# Antibody changes against a dihydrofolate reductase family protein

A helical phenylalanine, touched by both chains of the starting antibody, is the landmark of this site. The target is a dihydrofolate reductase family protein from the Terrabacteria group, and the binder is an antibody Fv.

Target sequence: MHMRRVVYHVATSVDGFIAGEGGSFEGFLFEGEHLPDFLGSLTDDYDTVLMGRATYEAGYAFGAKPGDPSYTEFGLVNYVFGKLDLPSGEQIHFVDGDAAKTVAELKEQPGKDIWLCGGGVLARSILDAGLLDEVVLKVNPIWIGKGVPLFGGDGPLPLSLVEAKTYSNGVGLLRYVPAT

Starting design: VH: QVQLVQSGGEVKKPGASVKVSCKASGYRFTIYRMSWVRQAPGQGLEWMGWIPPKTGYTNYEQKFQGRVTMTTDTSTGTAYMELRSLTSDDTAVYYCAREGFLAGLFPYGSILDVWGQGTTVTVSS VL: DIQLTQSPDSLAVSLGERATINCKSSQSLLTIFGGRNLLAWYQQKPGQPPKLLIYWGSTRESGVPDRFSGSGSGTDFTLTISSLQAEDVAVYYCQQNLNTPYTFGGGTKVDIK

Structure prediction before any mutation:
Amino acid sequence: MHMRRVVYHVATSVDGFIAGEGGSFEGFLFEGEHLPDFLGSLTDDYDTVLMGRATYEAGYAFGAKPGDPSYTEFGLVNYVFGKLDLPSGEQIHFVDGDAAKTVAELKEQPGKDIWLCGGGVLARSILDAGLLDEVVLKVNPIWIGKGVPLFGGDGPLPLSLVEAKTYSNGVGLLRYVPAT
Amino acid sequence: QVQLVQSGGEVKKPGASVKVSCKASGYRFTIYRMSWVRQAPGQGLEWMGWIPPKTGYTNYEQKFQGRVTMTTDTSTGTAYMELRSLTSDDTAVYYCAREGFLAGLFPYGSILDVWGQGTTVTVSS
Amino acid sequence: DIQLTQSPDSLAVSLGERATINCKSSQSLLTIFGGRNLLAWYQQKPGQPPKLLIYWGSTRESGVPDRFSGSGSGTDFTLTISSLQAEDVAVYYCQQNLNTPYTFGGGTKVDIK
């Protein structure tokens, strides 16, 4: 049986932040050669998306309503972790509880890989449970100095590089797996 | 090179339907949403709706709900827009337009970076 | 629905002079993500489809001459053509990209004086 992989696939600054203060994406590149590759991954590689509460609620700034599944154009089943008091349905599951338990159960099911969209607190919870299989960083050519870190909590976390690729717009793609 | 090539102009009677095609080339069709926009003679631009080719989960502007059907054929890279129960108010140029950047990051925006040449639909009795 | 009001409806500008087009939104288009304004500008020349010029309020699309610039934030936006050329004769539209339906402004026709 092929176990589904949980992939933290996220944009970051050179200095390791997935967003600036207040969740700002100022200075991050949303166009260029890296975008079709990322959209291709959402189309081909994943069937499920995992989001923390803050990541899910970010969609409200773009017209999403509470309870709406995100990324429906890619056919992704949503799992949202945190207290939101919203009803679950076939395309979206609101989970108020142990994210590690839910993710472990998902990994035992048949399917494509699982996209961990963010944020850093959820990513750290999944990592600490031994459930994070891959980290794919879209490193943006910006130093922002402070903001939302890639992972919550302290390091170090050793990683092994699997792939490195550059784009003409200065974005670098780095693919890591946990070392051991 | 990215191109959107639309079917030729059509003349229709009131009550008929029209189906406009939009052939995409030069990019991977299934990773971008396709929007449809129309422009009545001497008027501005009117957004009609969008379709993501992978899932077909359309979003239509309210005034076209129940009269419009947007579809795709991913094997040929072609988008279609069918408008039914035509009236003279539907006389317009109909454009397909590719949604550029927001689809992958924020699925709720519609910045239209590539446009078809337009298809003139004339509704007259 | 978000309403976009463009002004003026038309203007005539001498070659080499500045053209200024305004777009006012009925609600703020500024997002908390990246401080982006979800507003685009399009150019439509006679007999042609629209062409994207500016997105996110001020970001110039690839291949667009640097005489075109977008500015403003929130509800008030401006498209500026710093030195009008003959090929810039067109109708210019703003579009909001925040919420469906993704409405357009009524257009501003630019002519040579």

That phenylalanine is target F62. Binder residues are marked HC (heavy chain) or LC (light chain), unmarked residues belong to the target, and numbering runs sequentially along each chain. Every structure and outcome here is computed, with no experiment behind it. Each step modifies the best design so far, called the parent sequence.

## Step 1: HC A103W

Is HC A103W an upgrade?

Result: No, more of a predicted sidegrade, so the parent sequence stays. In CDR-H3, the alanine only grazes E73, and the tryptophan only grazes F30 and F62. The larger ring apparently finds nowhere to settle.

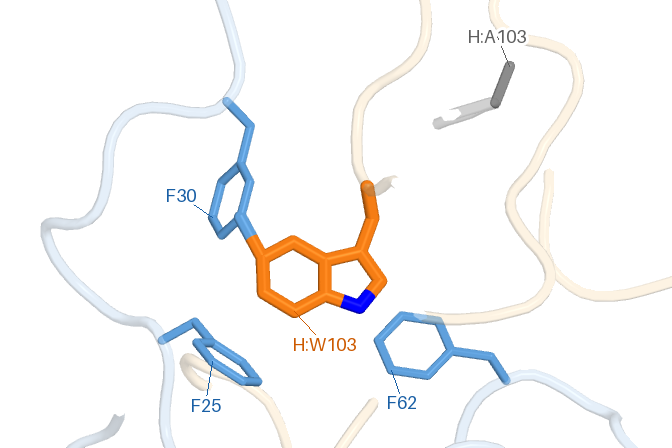
HC A103W near target F25, F30 and F62, with the old side chain gray (overlaid on the new pose), the new one orange and target residues blue. These views use one predicted model apiece and draw its polar contacts as dashes; the text goes by what most predictions agree on, which may be fewer bonds.

## Step 2: HC F101I/A103R/G104F

Is HC F101I/A103R/G104F bad news for binding?

Result: No, the predicted news is neutral, and the changes are dropped. Within CDR-H3, HC I101 keeps L35 and adds P36 and L39. HC R103 forms a salt bridge with E73, and HC F104 meets F25 and F30, where glycine made only faint contacts elsewhere. These pairings look chemically suitable, so the contacts do not explain the flat outcome.

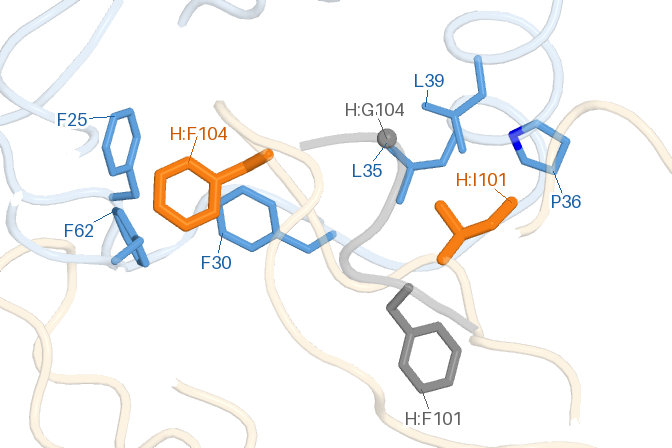
HC G104F/F101I, old binder overlaid on the new pose, with target F25, F30, L35, P36, L39 and F62.

## Step 3: HC R28Y

Is HC R28Y likely to strengthen binding?

Result: No, it is predicted to weaken it greatly, and arginine stays. HC R28 in CDR-H1 forms a salt bridge with D44, while the uncharged tyrosine makes no lasting contact. LC F33 also trades A58 and A61 for Y60. The lost charge pair is the likeliest cause, and may help position the whole antibody.

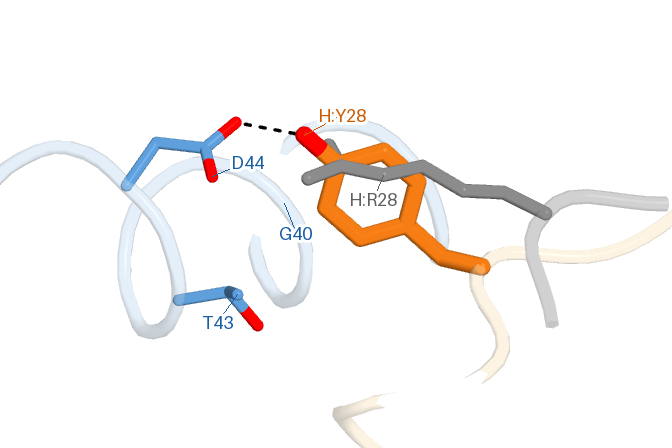
HC R28Y with target G40, T43 and D44.

## Step 4: HC T55A

Does the HC T55A variant bind more tightly than the parent sequence?

Result: No, less tightly in the prediction, so threonine stays. In CDR-H2 it rests against E73 and F74, which the shorter alanine fails to hold. Neighboring HC K54 gains a salt bridge with D44 but loses F74. The close fit at this helix seems to be worth more than the new charge pair.

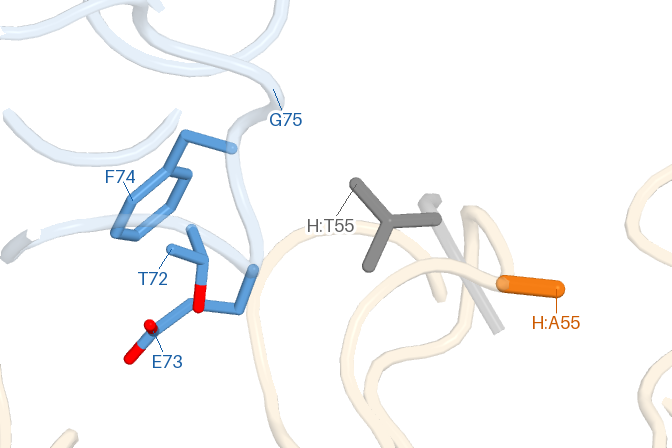
HC T55A with target T72, E73, F74 and G75.

## Step 5: HC L105F

Is HC L105F affinity-enhancing, affinity-reducing or affinity-neutral?

Result: Affinity-neutral, as modelled, and it is not kept. The CDR-H3 leucine already touches F30, and phenylalanine adds F25. Either hydrophobic side chain appears to suit these rings.

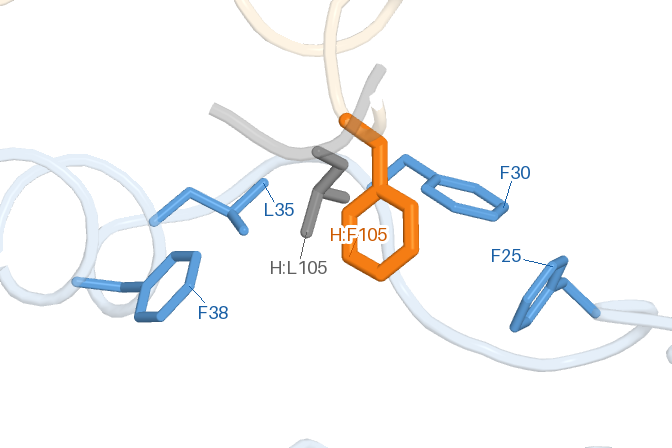
HC L105F with target F25, F30, L35 and F38.

## Step 6: HC I31V/F106H and LC R36Y

Is HC I31V/F106H with LC R36Y an upgrade?

Result: No, a predicted downgrade, and the set is rejected. HC V31 in CDR-H1 keeps L39 and T43 but loses P36. HC H106 gives up F25 and F62 for A58 and a hydrogen bond to the T55 backbone. In CDR-L1, LC Y36 touches F25 and bonds to the F25 and E26 backbone, replacing arginine's bond to the F28 backbone. Lost hydrophobic contact may outweigh the new hydrogen bonds, though no single change can be blamed.

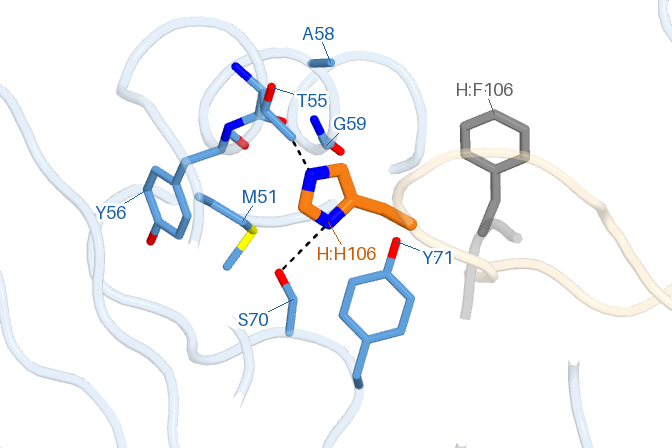
HC F106H with target M51, T55, Y56, A58, G59, S70 and Y71.

## Step 7: HC P107A and LC F33D/W56T

Is HC P107A with LC F33D/W56T bad news for binding?

Result: No, predicted binding holds level, and the parent sequence remains. HC position 107 skims E73 either way. LC D33 keeps A61 but loses G23 and A58, and LC T56 in CDR-L2 gives up tryptophan's contact with F30. The pose shifts, bringing HC F101 from L35 to L39 and F74, and HC A103 to F62, which may offset the missing rings.

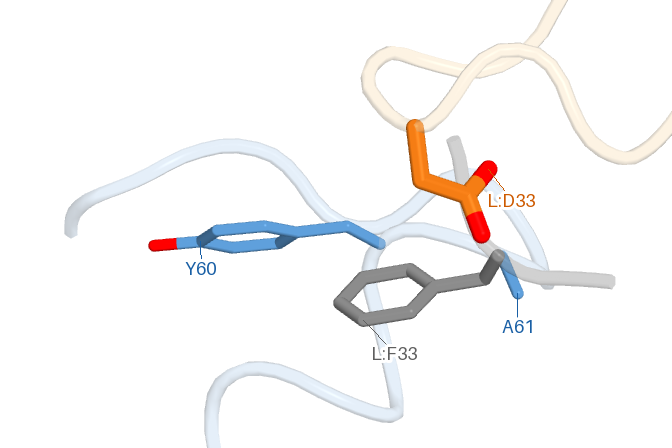
LC F33D, old binder overlaid on the new pose, with target Y60 and A61.

## Step 8: HC K54R/Y108F and LC G34L

Is HC K54R/Y108F with LC G34L likely to strengthen binding?

Result: No, it is predicted to be neutral, and nothing carries forward. Like lysine, HC R54 bonds to the T43 backbone, touches T43 and F74, and sits near the like-charged K112. HC F108 keeps F62 but loses A64. In CDR-L1, LC L34 reaches F30 and F62, where glycine only brushes the G23–E26 loop. Small gains and losses may cancel.

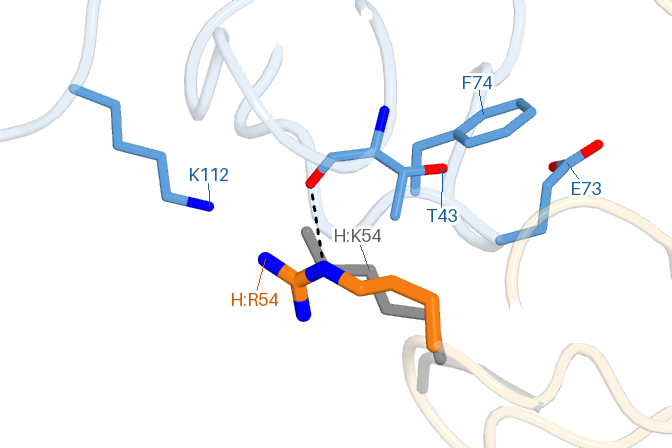
HC K54R with target T43, E73, F74 and K112.

## Step 9: LC F33L/R36L/N99S

Does the LC F33L/R36L/N99S variant bind more tightly than the parent sequence?

Result: No, about as tightly by prediction, so it is set aside. LC L33 keeps A58, trades G23 and A61 for F25 and F62, and forms a backbone hydrogen bond with S24. LC L36 exchanges the bond to F28 for contact with F25. LC position 99 in CDR-L3 stays marginal beside G63. CDR-L1 seems to tolerate different nonpolar arrangements.

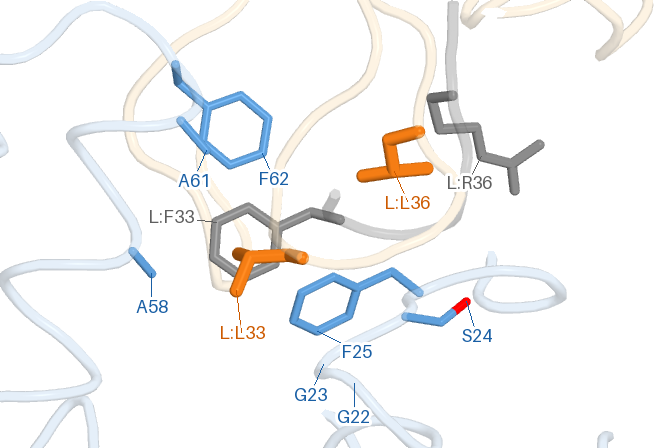
LC F33L/R36L with target G22, G23, S24, F25, A58, A61 and F62.

## Step 10: HC I31L/L105M and LC N99Y

Is HC I31L/L105M with LC N99Y affinity-enhancing, affinity-reducing or affinity-neutral?

Result: Strongly affinity-reducing, as modelled, and the set is discarded. HC L31 holds L39 but loses P36 and T43. HC M105 leaves F30 for F38 and L42, while LC Y99 gains F62 and G63. As in step 6, replacing HC I31 accompanies a decline. Its shape may matter against this helix, but neither step isolates it.

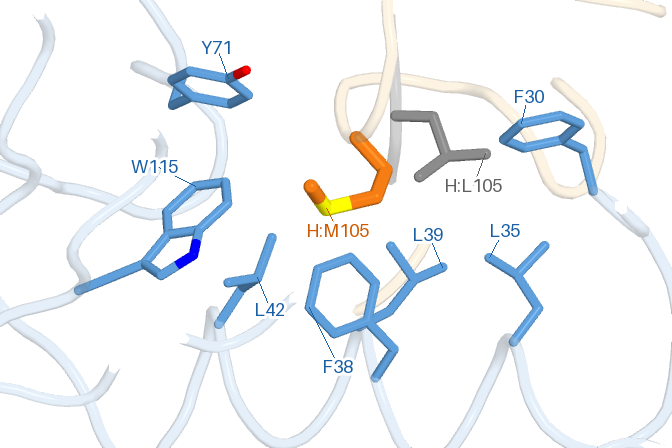
HC L105M with target F30, L35, F38, L39, L42, Y71 and W115.

## Step 11: LC G34I

Is LC G34I an upgrade?

Result: Yes, a predicted upgrade, and it joins the parent sequence. Isoleucine lies against F25 and F30, where glycine has no side chain to offer. LC F33 gains a backbone hydrogen bond with F25, LC W56 reaches E31, and LC E61 no longer sits near that like charge. These secondary effects also appear in step 8, where leucine misses F25. Covering F25 and F30 together may make the difference, although the other changes in that step blur the comparison.

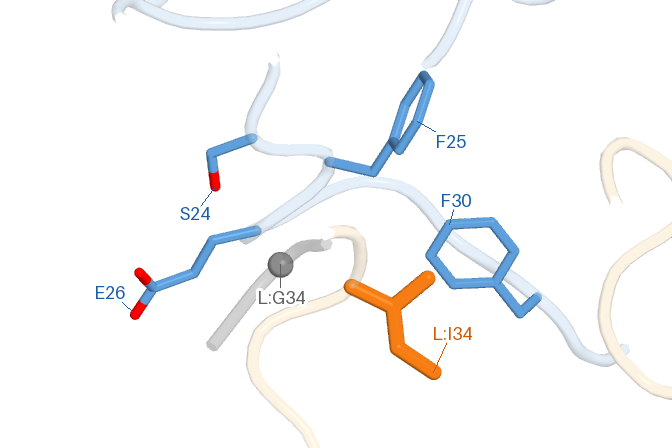
LC G34I with target S24, F25, E26 and F30.

## Step 12: HC G104F/Y108T and LC T31I

Is HC G104F/Y108T with LC T31I bad news for binding?

Result: No, good news: predicted binding rises, and all three changes enter the parent sequence. HC F104 replaces glycine's faint contacts with packing against F25 and F30. The smaller HC T108 retains F62, and LC I31 in CDR-L1 adds A61 to F62. LC I34 also reaches F62, though LC Y55 loses its hydrogen bond to E31. Fuller nonpolar coverage probably helps, but HC G104F makes the same contacts in neutral step 2, so the credit belongs to the set.

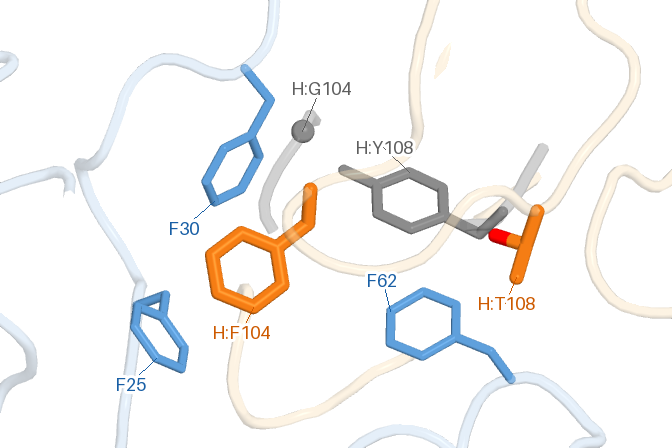
HC G104F/Y108T, old binder overlaid on the new pose, with target F25, F30 and F62.

## Step 13: HC Y57L

Is HC Y57L likely to strengthen binding?

Result: No, it is expected to be neutral, and tyrosine stays. Both side chains touch T72 from CDR-H2, suggesting that this contact needs neither a ring nor a hydroxyl.

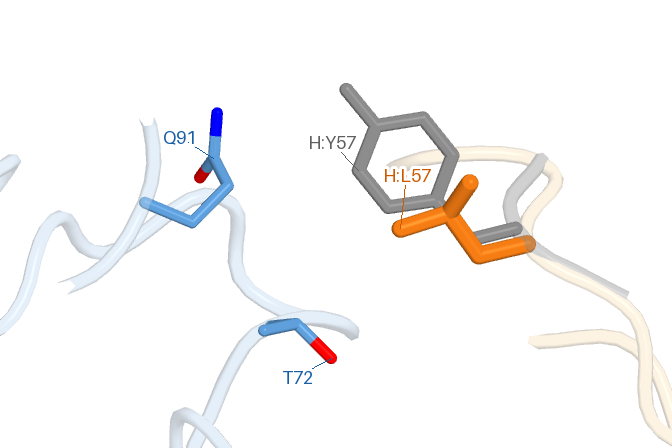
HC Y57L with target T72 and Q91.

## Step 14: HC Y32L/R33P/F104I

Does the HC Y32L/R33P/F104I variant bind more tightly than the parent sequence?

Result: No, far less tightly in the prediction, so it is rejected. In CDR-H1, HC L32 has little of tyrosine's hold on L39, and HC P33 loses the salt bridge with E73. HC I104 leaves F25 and F30 for F38 and a backbone hydrogen bond to Y71. CDR-H2 also loses contact with T72 and its bond to the E73 backbone. The missing charge pair and aromatic packing are plausible causes that cannot be separated here.

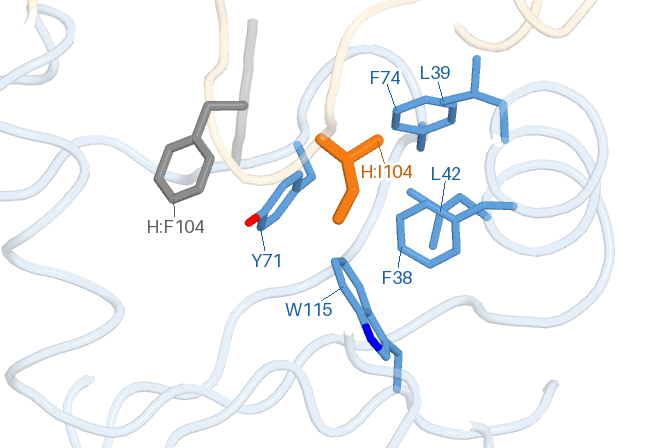
HC F104I with target F38, L39, L42, Y71, F74 and W115.

## The resulting design

The best design comes from step 12 and carries HC G104F/Y108T and LC T31I/G34I. Its modelled interface is confident and far better than the starting one.

Final sequence: VH: QVQLVQSGGEVKKPGASVKVSCKASGYRFTIYRMSWVRQAPGQGLEWMGWIPPKTGYTNYEQKFQGRVTMTTDTSTGTAYMELRSLTSDDTAVYYCAREGFLAFLFPTGSILDVWGQGTTVTVSS VL: DIQLTQSPDSLAVSLGERATINCKSSQSLLIIFIGRNLLAWYQQKPGQPPKLLIYWGSTRESGVPDRFSGSGSGTDFTLTISSLQAEDVAVYYCQQNLNTPYTFGGGTKVDIK

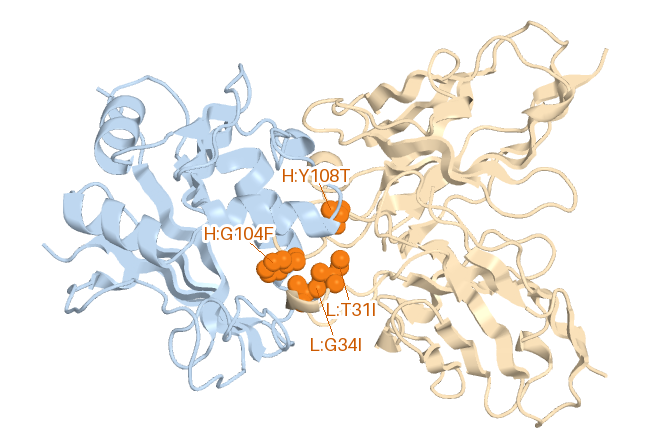
The whole final complex, with the target pale blue, the binder pale orange and side chains that differ from the start as orange spheres.

## What this target wants

The predictions favor nonpolar coverage of F25, F30 and F62. Isoleucine at LC 34 has the clearest support, while HC F104, HC T108 and LC I31 help as a group. HC F106 and LC F33 extend this coverage toward A58.

Around that patch, the models favor arginine at HC 28 for D44 and a snug threonine at HC 55 for E73 and F74. Evidence from combined changes also supports keeping HC R33 for E73, and HC I31 and HC Y32 against the L39 helix.

Avoid removing those salt bridges or shortening HC T55, and be wary of combinations that pull CDR-H3 off the target's phenylalanines. Larger rings at HC 103 or HC 105 bring no predicted benefit alone, so added bulk seems useful only where it fits.